Scientist: How does a binder cover hydrophobic side chains when charged ones lie right beside them? This site on a GAF domain-containing protein mixes leucines and isoleucines with glutamates and an arginine.

The target is: MSSQFESFDDVCASARETVGVRLFTASVIADEGSSMARIYTTHPEVYPIGGKKTLSGDTNPVWLEQVLIGQQPFLGADIEAVRAFFFDSGTIESLGCGAIVNVPVVSGGRTIGSMNFLAPEGSYDQSSVDAAVVVAGRSVQLLEAALAATS

The starting minibinder, of 67 residues, is: LELFYMQIDVYKRLKRDPITYKEYQEEMERLKREHPESAKKLKGYFDMLMKRGPEVARENEERRRRQ

Predicted structure:
């Protein structure tokens, strides 16, 4: 088991150093599984803590299948991918971002949340995804605690 | 939250092809009956998984034919 980060600020510092992020957020499953709730953000004016997306209405079903159910990271490498998959793509673009990596955080075989890495278009490739997976693996206990607190 | 994960577990069993679509339907309906308050909150998600079921069953049949 990898050593766990002790705070989300430490997670974010690692995300900056090893993945590169302009925007970083973390979310947990909420409302008995019907939504995802943001519990950490680098941009609270635009993406406040407590902001929610419904899984049935606000979330692309291909993304749900891949990330939440399939437990596989997602890479949206360009603005076209971001627009196709994320209904808040306009807000993402307003922050200067055009690429995204989402990593499911898994505890006991269950997806409990996601970690979301965003940067300008062209910033990410498979090595970025691999680095993001390492960061997420060190964040499991923090997301477990956040899930328990929001339940 | 237990219903959410139980639905995913049943869906994964369909996707990995140890249960039939009929068994999938029966299990999903049983979970809904056994967790009525949670099922209200998860209705949209439940409906999406039920819509996905026939597609998965068709994909399984295709895979079996290629083997």
């Amino acid at each position: 088991m990898s050593s766990q980060f002790e705070s989300f600020d430490d997670v974010c510092a690692s995300a900056r150093e090893t993945v590169g992020v302009r925007l970083f957020t973390a979310s947990v499953i909420a409302d008995e599984g019907s939504s995802m709730a943001r519990i950490y953000t680098t941009h609270p004016e635009v993406y406040p803590i407590g902001g929610k997306k419904t899984l049935s209405g606000d979330t692309n079903p291909v993304w749900l299948e891949q990330v939440l159910i399939g437990q596989q990271p997602f890479l949206g490498a360009d603005i076209e991918a971001v627009r196709a998959f994320f209904f808040d793509s306009g807000t993402i673009e307003s922050l200067g971002c055009g690429a995204i990596v989402n990593v499911p955080v898994v505890s006991g075989g269950r997806t409990i949340g996601s970690m979301n890495f965003l940067a300008p278009e062209g910033s990410y490739d498979q090595s970025s995804v691999d680095a993001a997976v390492v960061v997420a693996g060190r964040s499991v206990q923090l997301l477990e605690a956040a899930l328990a607190a929001t339940s | 939250l237990e219903l959410f994960y139980m639905q995913i577990d049943v869906y994964k069993r369909l996707k990995r092809d140890p249960i039939t679509y009929k068994e999938y339907q029966e299990e999903m309906e049983r979970l809904k009956r056994e967790h009525p308050e949670s099922a209200k909150k998860l209705k949209g998600y439940f409906d999406m998984l039920m819509k996905r079921g026939p597609e998965v069953a068709r994909e399984n049949e295709e895979r079996r034919r290629r083997q």

Colleague: It needs close nonpolar packing that leaves those charges with water or a partner. This binder faces the site with its first and third helices. All structures and effects on binding here are computed, not measured.

Scientist: Take each step against the working design, the best so far. What about Leu42 to Phe with Met48 to Leu?

Colleague: In helix 3, Leu42 rests on the target's Gly33 and Ser34, and Met48 on its Leu64. The pair is predicted to impair binding severely, leaving no reliable placement. A ring may be too bulky there, but either mutation could be responsible.

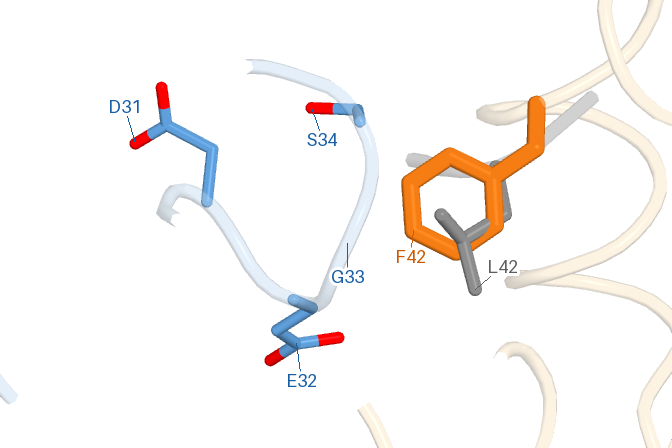
Leu42 to Phe near target Gly33 and Ser34, with the old side chain gray, the new one orange and target residues blue. These views use one predicted model apiece and draw its polar contacts as dashes; some don't hold up in repeat predictions, and the text doesn't count them.

Scientist: And Phe4 to Leu with Leu49 to Lys?

Colleague: Phe4, in helix 1, covers target Ile29, Gly33 and Leu55, while Leu49 grazes target Ile69. Predicted binding is greatly impaired, and the complex becomes uncertain. Shrinking the ring or putting charge near a hydrophobic surface could each hurt.

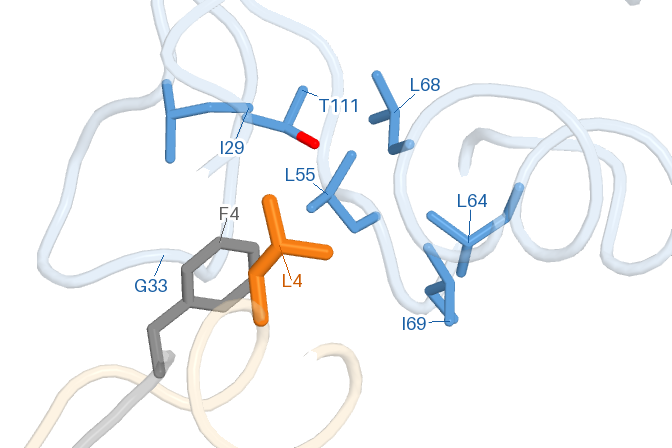
Phe4 to Leu among target Ile29, Gly33 and Leu55.

Scientist: What of Tyr11 to Glu with Leu49 to Asn?

Colleague: Tyr11 hydrogen-bonds to target Glu65 and lies against it and Ile69, which Leu49 skims. This is expected to impair binding sharply, with no dependable pose. Repulsion between the glutamates is plausible, though Asn49 may contribute.

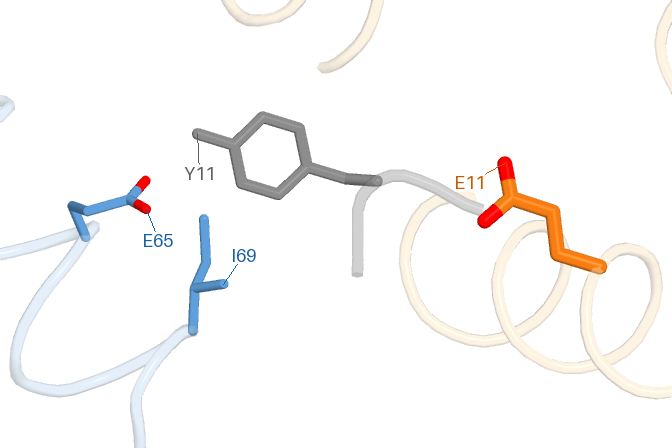
Tyr11 to Glu, overlaid on the earlier pose, beside target Glu65 and Ile69.

Scientist: Lys12 to Ala, on its own?

Colleague: Lys12 leans on target Ile69 and hydrogen-bonds to its backbone. The mutation is predicted to impair binding, and the binder's position becomes unclear. Alanine is probably too short to reach Ile69.

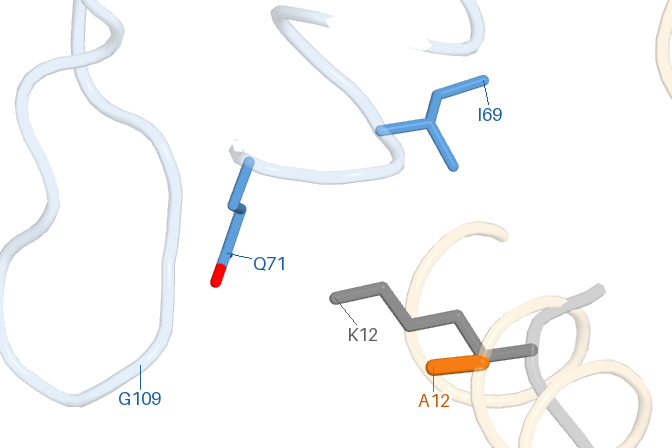
Lys12 to Ala near target Ile69 and Gln71.

Scientist: How does Tyr45 to Phe fare?

Colleague: Tyr45, in helix 3, only brushes target Leu55, Ser56 and Ile69. Removing its hydroxyl is predicted to improve binding greatly, so Phe45 enters the working design. The ring now settles against target Leu64, perhaps because it has no polar group to bury.

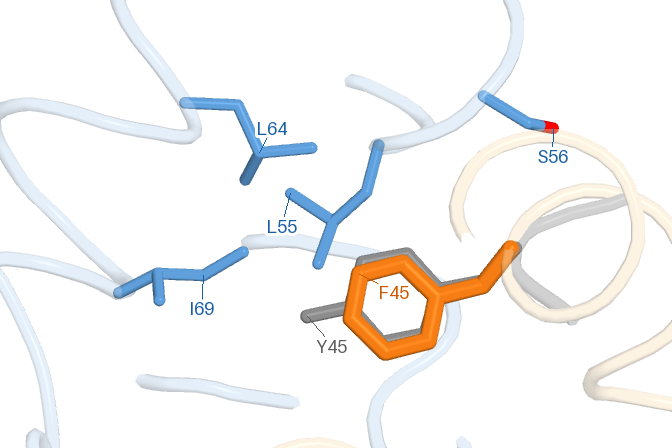
Tyr45 to Phe among target Leu55, Ser56, Leu64 and Ile69.

Scientist: What happens with Glu2 to Val and Lys12 to Ile?

Colleague: Glu2 forms a salt bridge with target Arg110, and Lys12 holds target Ile69 as before. The prediction is impaired binding. Val2 finds no steady partner, and Ile12 keeps the packing without the hydrogen bond. Either polar loss might matter.

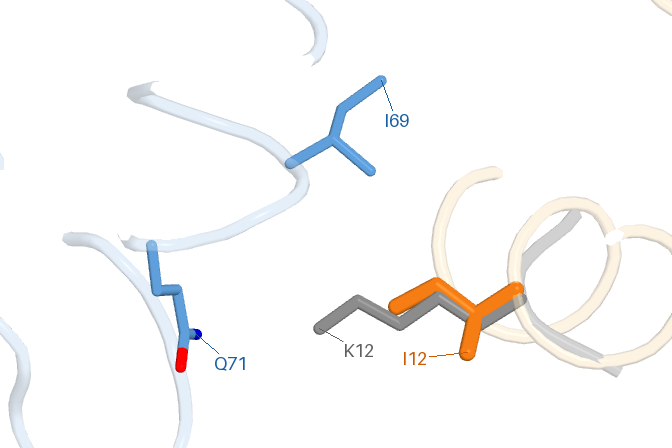
Lys12 to Ile beside target Ile69 and Gln71.

Scientist: And Tyr11 to Phe with Arg33 to Lys?

Colleague: Tyr11 has its hydrogen bond to target Glu65, while Arg33, in helix 2, makes no lasting target contact. Together the mutations are predicted to improve binding, and both are kept. Phe11 still covers target Glu65 and Ile69, and the binder's Met48 gains contact with target Pro61. The hydrogen bond seems dispensable, though neither mutation can take sole credit.

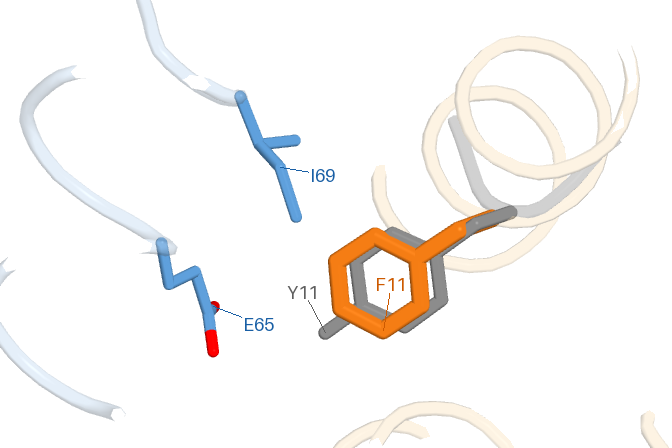
Tyr11 to Phe against target Glu65 and Ile69.

Scientist: What does Lys41 to Ile do?

Colleague: Lys41, in helix 3, lies along target Glu32 and forms a salt bridge with it. Predicted binding is essentially unchanged, so the working design keeps lysine. Ile41 preserves the packing, and the binder's Leu1 gains a backbone hydrogen bond to Glu32, possibly offsetting the lost bridge.

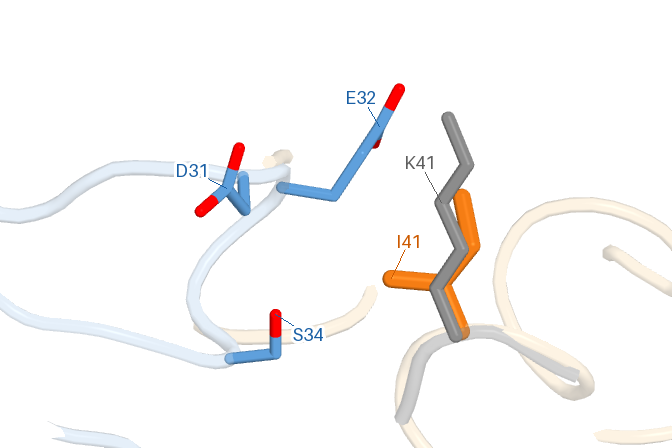
Lys41 to Ile near target Asp31, Glu32 and Ser34.

Scientist: Phe4 to Tyr, together with Lys15 to Arg?

Colleague: Phe4 sits on target Ile29, Gly33 and Leu55, and Lys15 pairs with target Glu65. These mutations impair modelled binding. Both new residues keep those contacts, which leaves the result unexplained, although a hydroxyl in nonpolar surroundings may be costly.

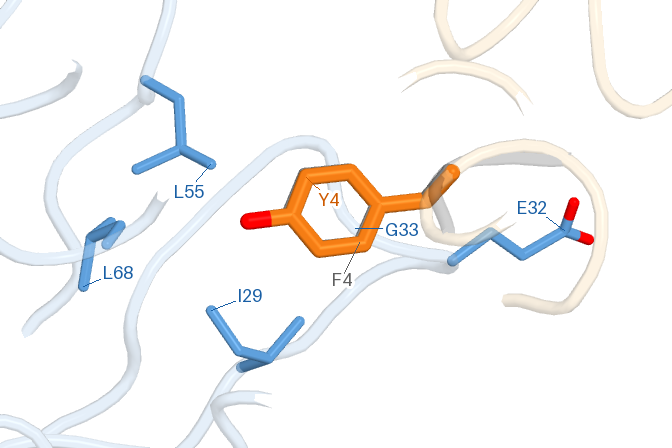
Phe4 to Tyr among target Ile29, Gly33 and Leu55.

Scientist: How about Lys41 to Arg with Leu42 to Lys?

Colleague: Lys41 bridges to target Glu32, and Leu42 covers the adjoining Gly33 and Ser34. Binding is predicted to be badly impaired, with no trustworthy pose. Since arginine preserves the charge at 41, a new charge at 42 is the likelier cause, but it is not isolated.

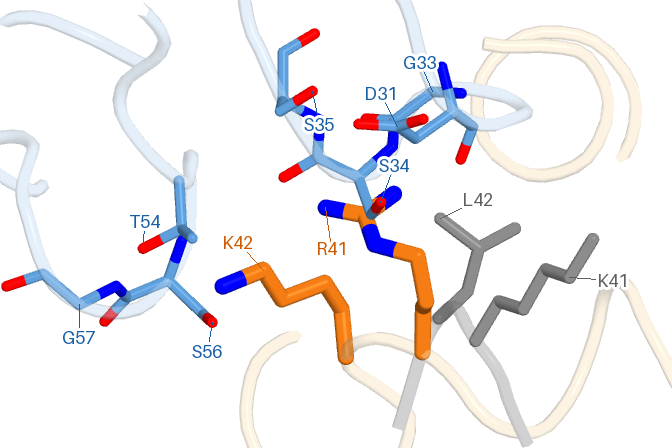
Lys41 to Arg and Leu42 to Lys, overlaid on the earlier pose, near target Asp31, Gly33 and Ser34.

Scientist: What about Tyr5 to Gln with Gly44 to Leu?

Colleague: Tyr5 lies against target Arg110 and Thr111, in a strand, and hydrogen-bonds to the Thr111 backbone. Gly44 just reaches target Ser56. This step is expected to impair binding heavily, and no clear arrangement emerges. Glutamine lacks the ring's flat surface, and leucine may crowd the space by Ser56.

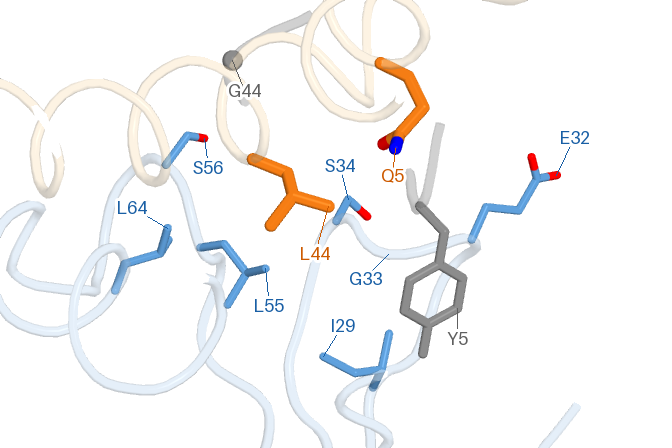
Tyr5 to Gln and Gly44 to Leu, overlaid on the earlier pose, with target Ile29, Leu55 and Ser56.

Scientist: And Leu1 to His with Tyr5 to Leu?

Colleague: Leu1, at the binder's tip, touches target Glu32, while Tyr5 holds that same strand. The pair strongly impairs predicted binding and leaves the placement doubtful. Leucine's side chain cannot supply tyrosine's hydrogen bond, which may be the trouble, though His1 could share the blame.

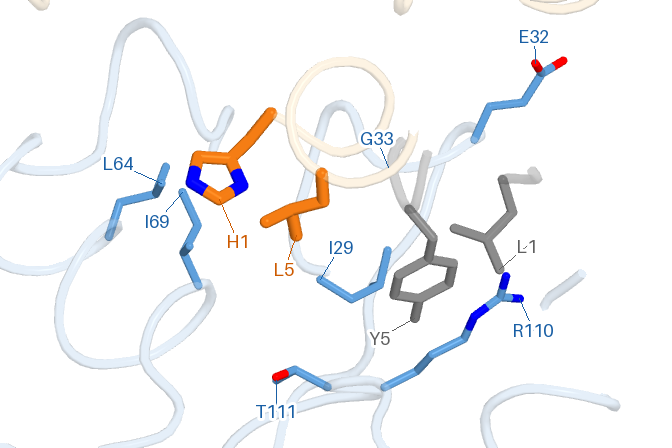
Tyr5 to Leu and Leu1 to His, overlaid on the earlier pose, near target Glu32, Arg110 and Thr111.

Scientist: What follows from Arg52 to Lys?

Colleague: In the working design, Arg52 of helix 3 rests against target Glu65 in a salt bridge. The swap is predicted to impair binding greatly. Lys52 keeps both interactions, but the binder's Met48 loses target Pro61. Arginine's longer reach and broader charged group may help position the helix, so charge alone seems insufficient.

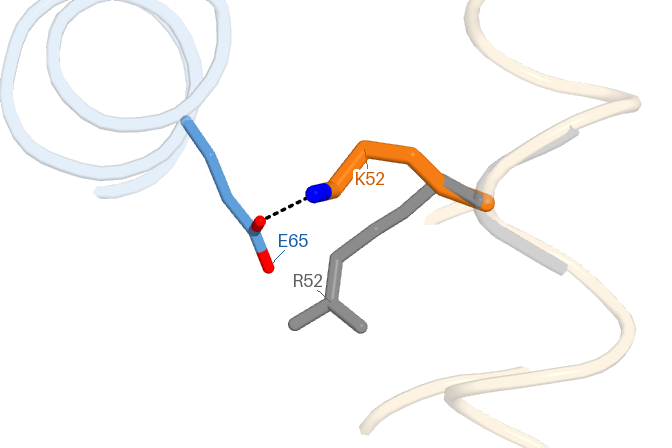
Arg52 to Lys beside target Glu65.

Scientist: Pro18 to Glu, combined with Lys41 to Ile?

Colleague: Pro18 is in a loop with no steady target contact, and Lys41 still pairs with target Glu32. This combination is predicted to improve binding, and both mutations join the working design. Ile41 lies against Glu32, while Glu18 has no lasting partner on the target. Because Ile41 alone makes little difference, the gain presumably comes from Glu18 or the pairing; the contacts do not explain it.

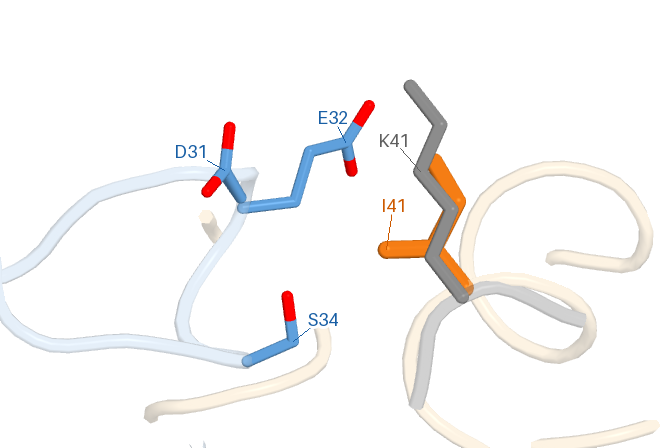
Lys41 to Ile beside target Asp31, Glu32 and Ser34.

Scientist: How do Tyr5 to Asn and Phe45 to Leu fare?

Colleague: Tyr5 engages target Arg110 and Thr111, and Phe45 meets target Leu64. Computed binding is severely impaired, without a convincing pose. Both replacements are smaller and nonaromatic, so either may leave a gap.

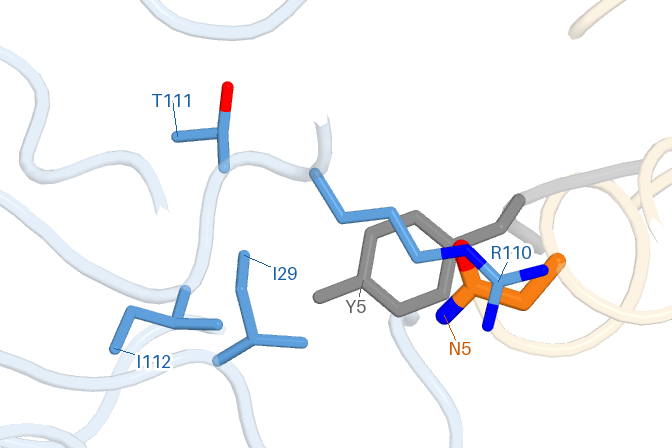
Tyr5 to Asn, overlaid on the earlier pose, near target Arg110 and Thr111.

Scientist: And Lys12 to Arg with Lys33 to Arg?

Colleague: Lys12 now simply rests on target Ile69, and Lys33 has no stable target contact. A large impairment of binding is predicted. Arg12 hydrogen-bonds to the Ile69 backbone, and Arg33 stays unengaged. The binder's Phe4, Phe45 and Leu49 gain target Leu68, Ser56 and Pro61, respectively, but Arg52 loses its packing and salt bridge with target Glu65. That loss may outweigh the gains, whichever mutation causes it.

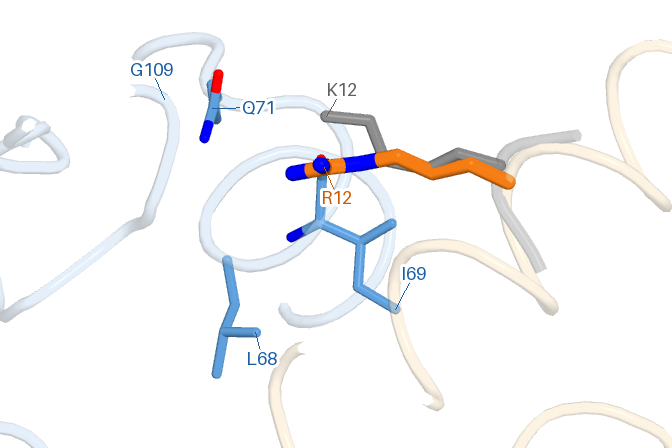
Lys12 to Arg near target Leu68, Ile69 and Gln71.

Scientist: Which design stands highest overall?

Colleague: The one carrying Tyr11 to Phe, Pro18 to Glu, Arg33 to Lys, Lys41 to Ile and Tyr45 to Phe. Together these are predicted to improve binding greatly over the start, with a confidently modelled interface.

Its sequence is: LELFYMQIDVFKRLKRDEITYKEYQEEMERLKKEHPESAKILKGFFDMLMKRGPEVARENEERRRRQ

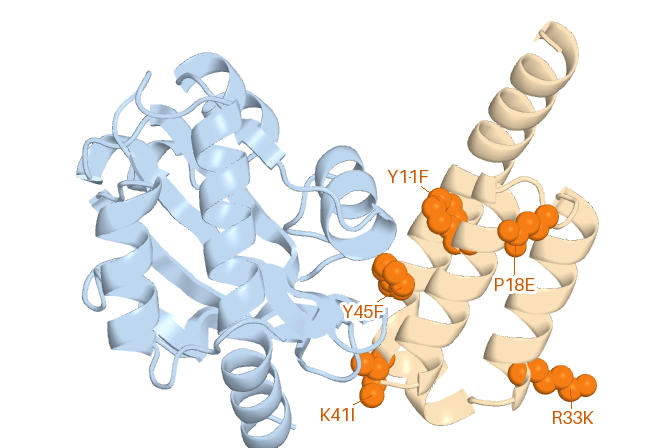
The final complex, with the target pale blue, the binder pale orange and side chains that differ from the start as orange spheres.

Scientist: So what does this target want from a binder?

Colleague: The predictions favor a hydrophobic face rich in aromatic rings. The binder's Phe4 covers target Ile29, Gly33 and Leu55, its Ile8 and Phe11 cover target Ile69, and its Phe45 and Met48 meet target Leu64. The clearest single gain is phenylalanine over tyrosine at 45. Position 5 appears to suit tyrosine, which both packs and hydrogen-bonds at the target's strand, while 42 appears to suit leucine against target Gly33 and Ser34.

Around that face, they favor polar partners: Glu2 for target Arg110, Ser38 for target Glu32, and Lys15 and Arg52 for target Glu65. Lysine remains the preferred residue at 12, whereas 41 can do without a charge.

They argue against alanine at 12 and lysine at 52. Less certainly, since those mutations come in pairs, they disfavor removing the interface rings, adding a hydroxyl at 4, placing an acid at 11, making 49 polar, or adding bulk or charge at 42.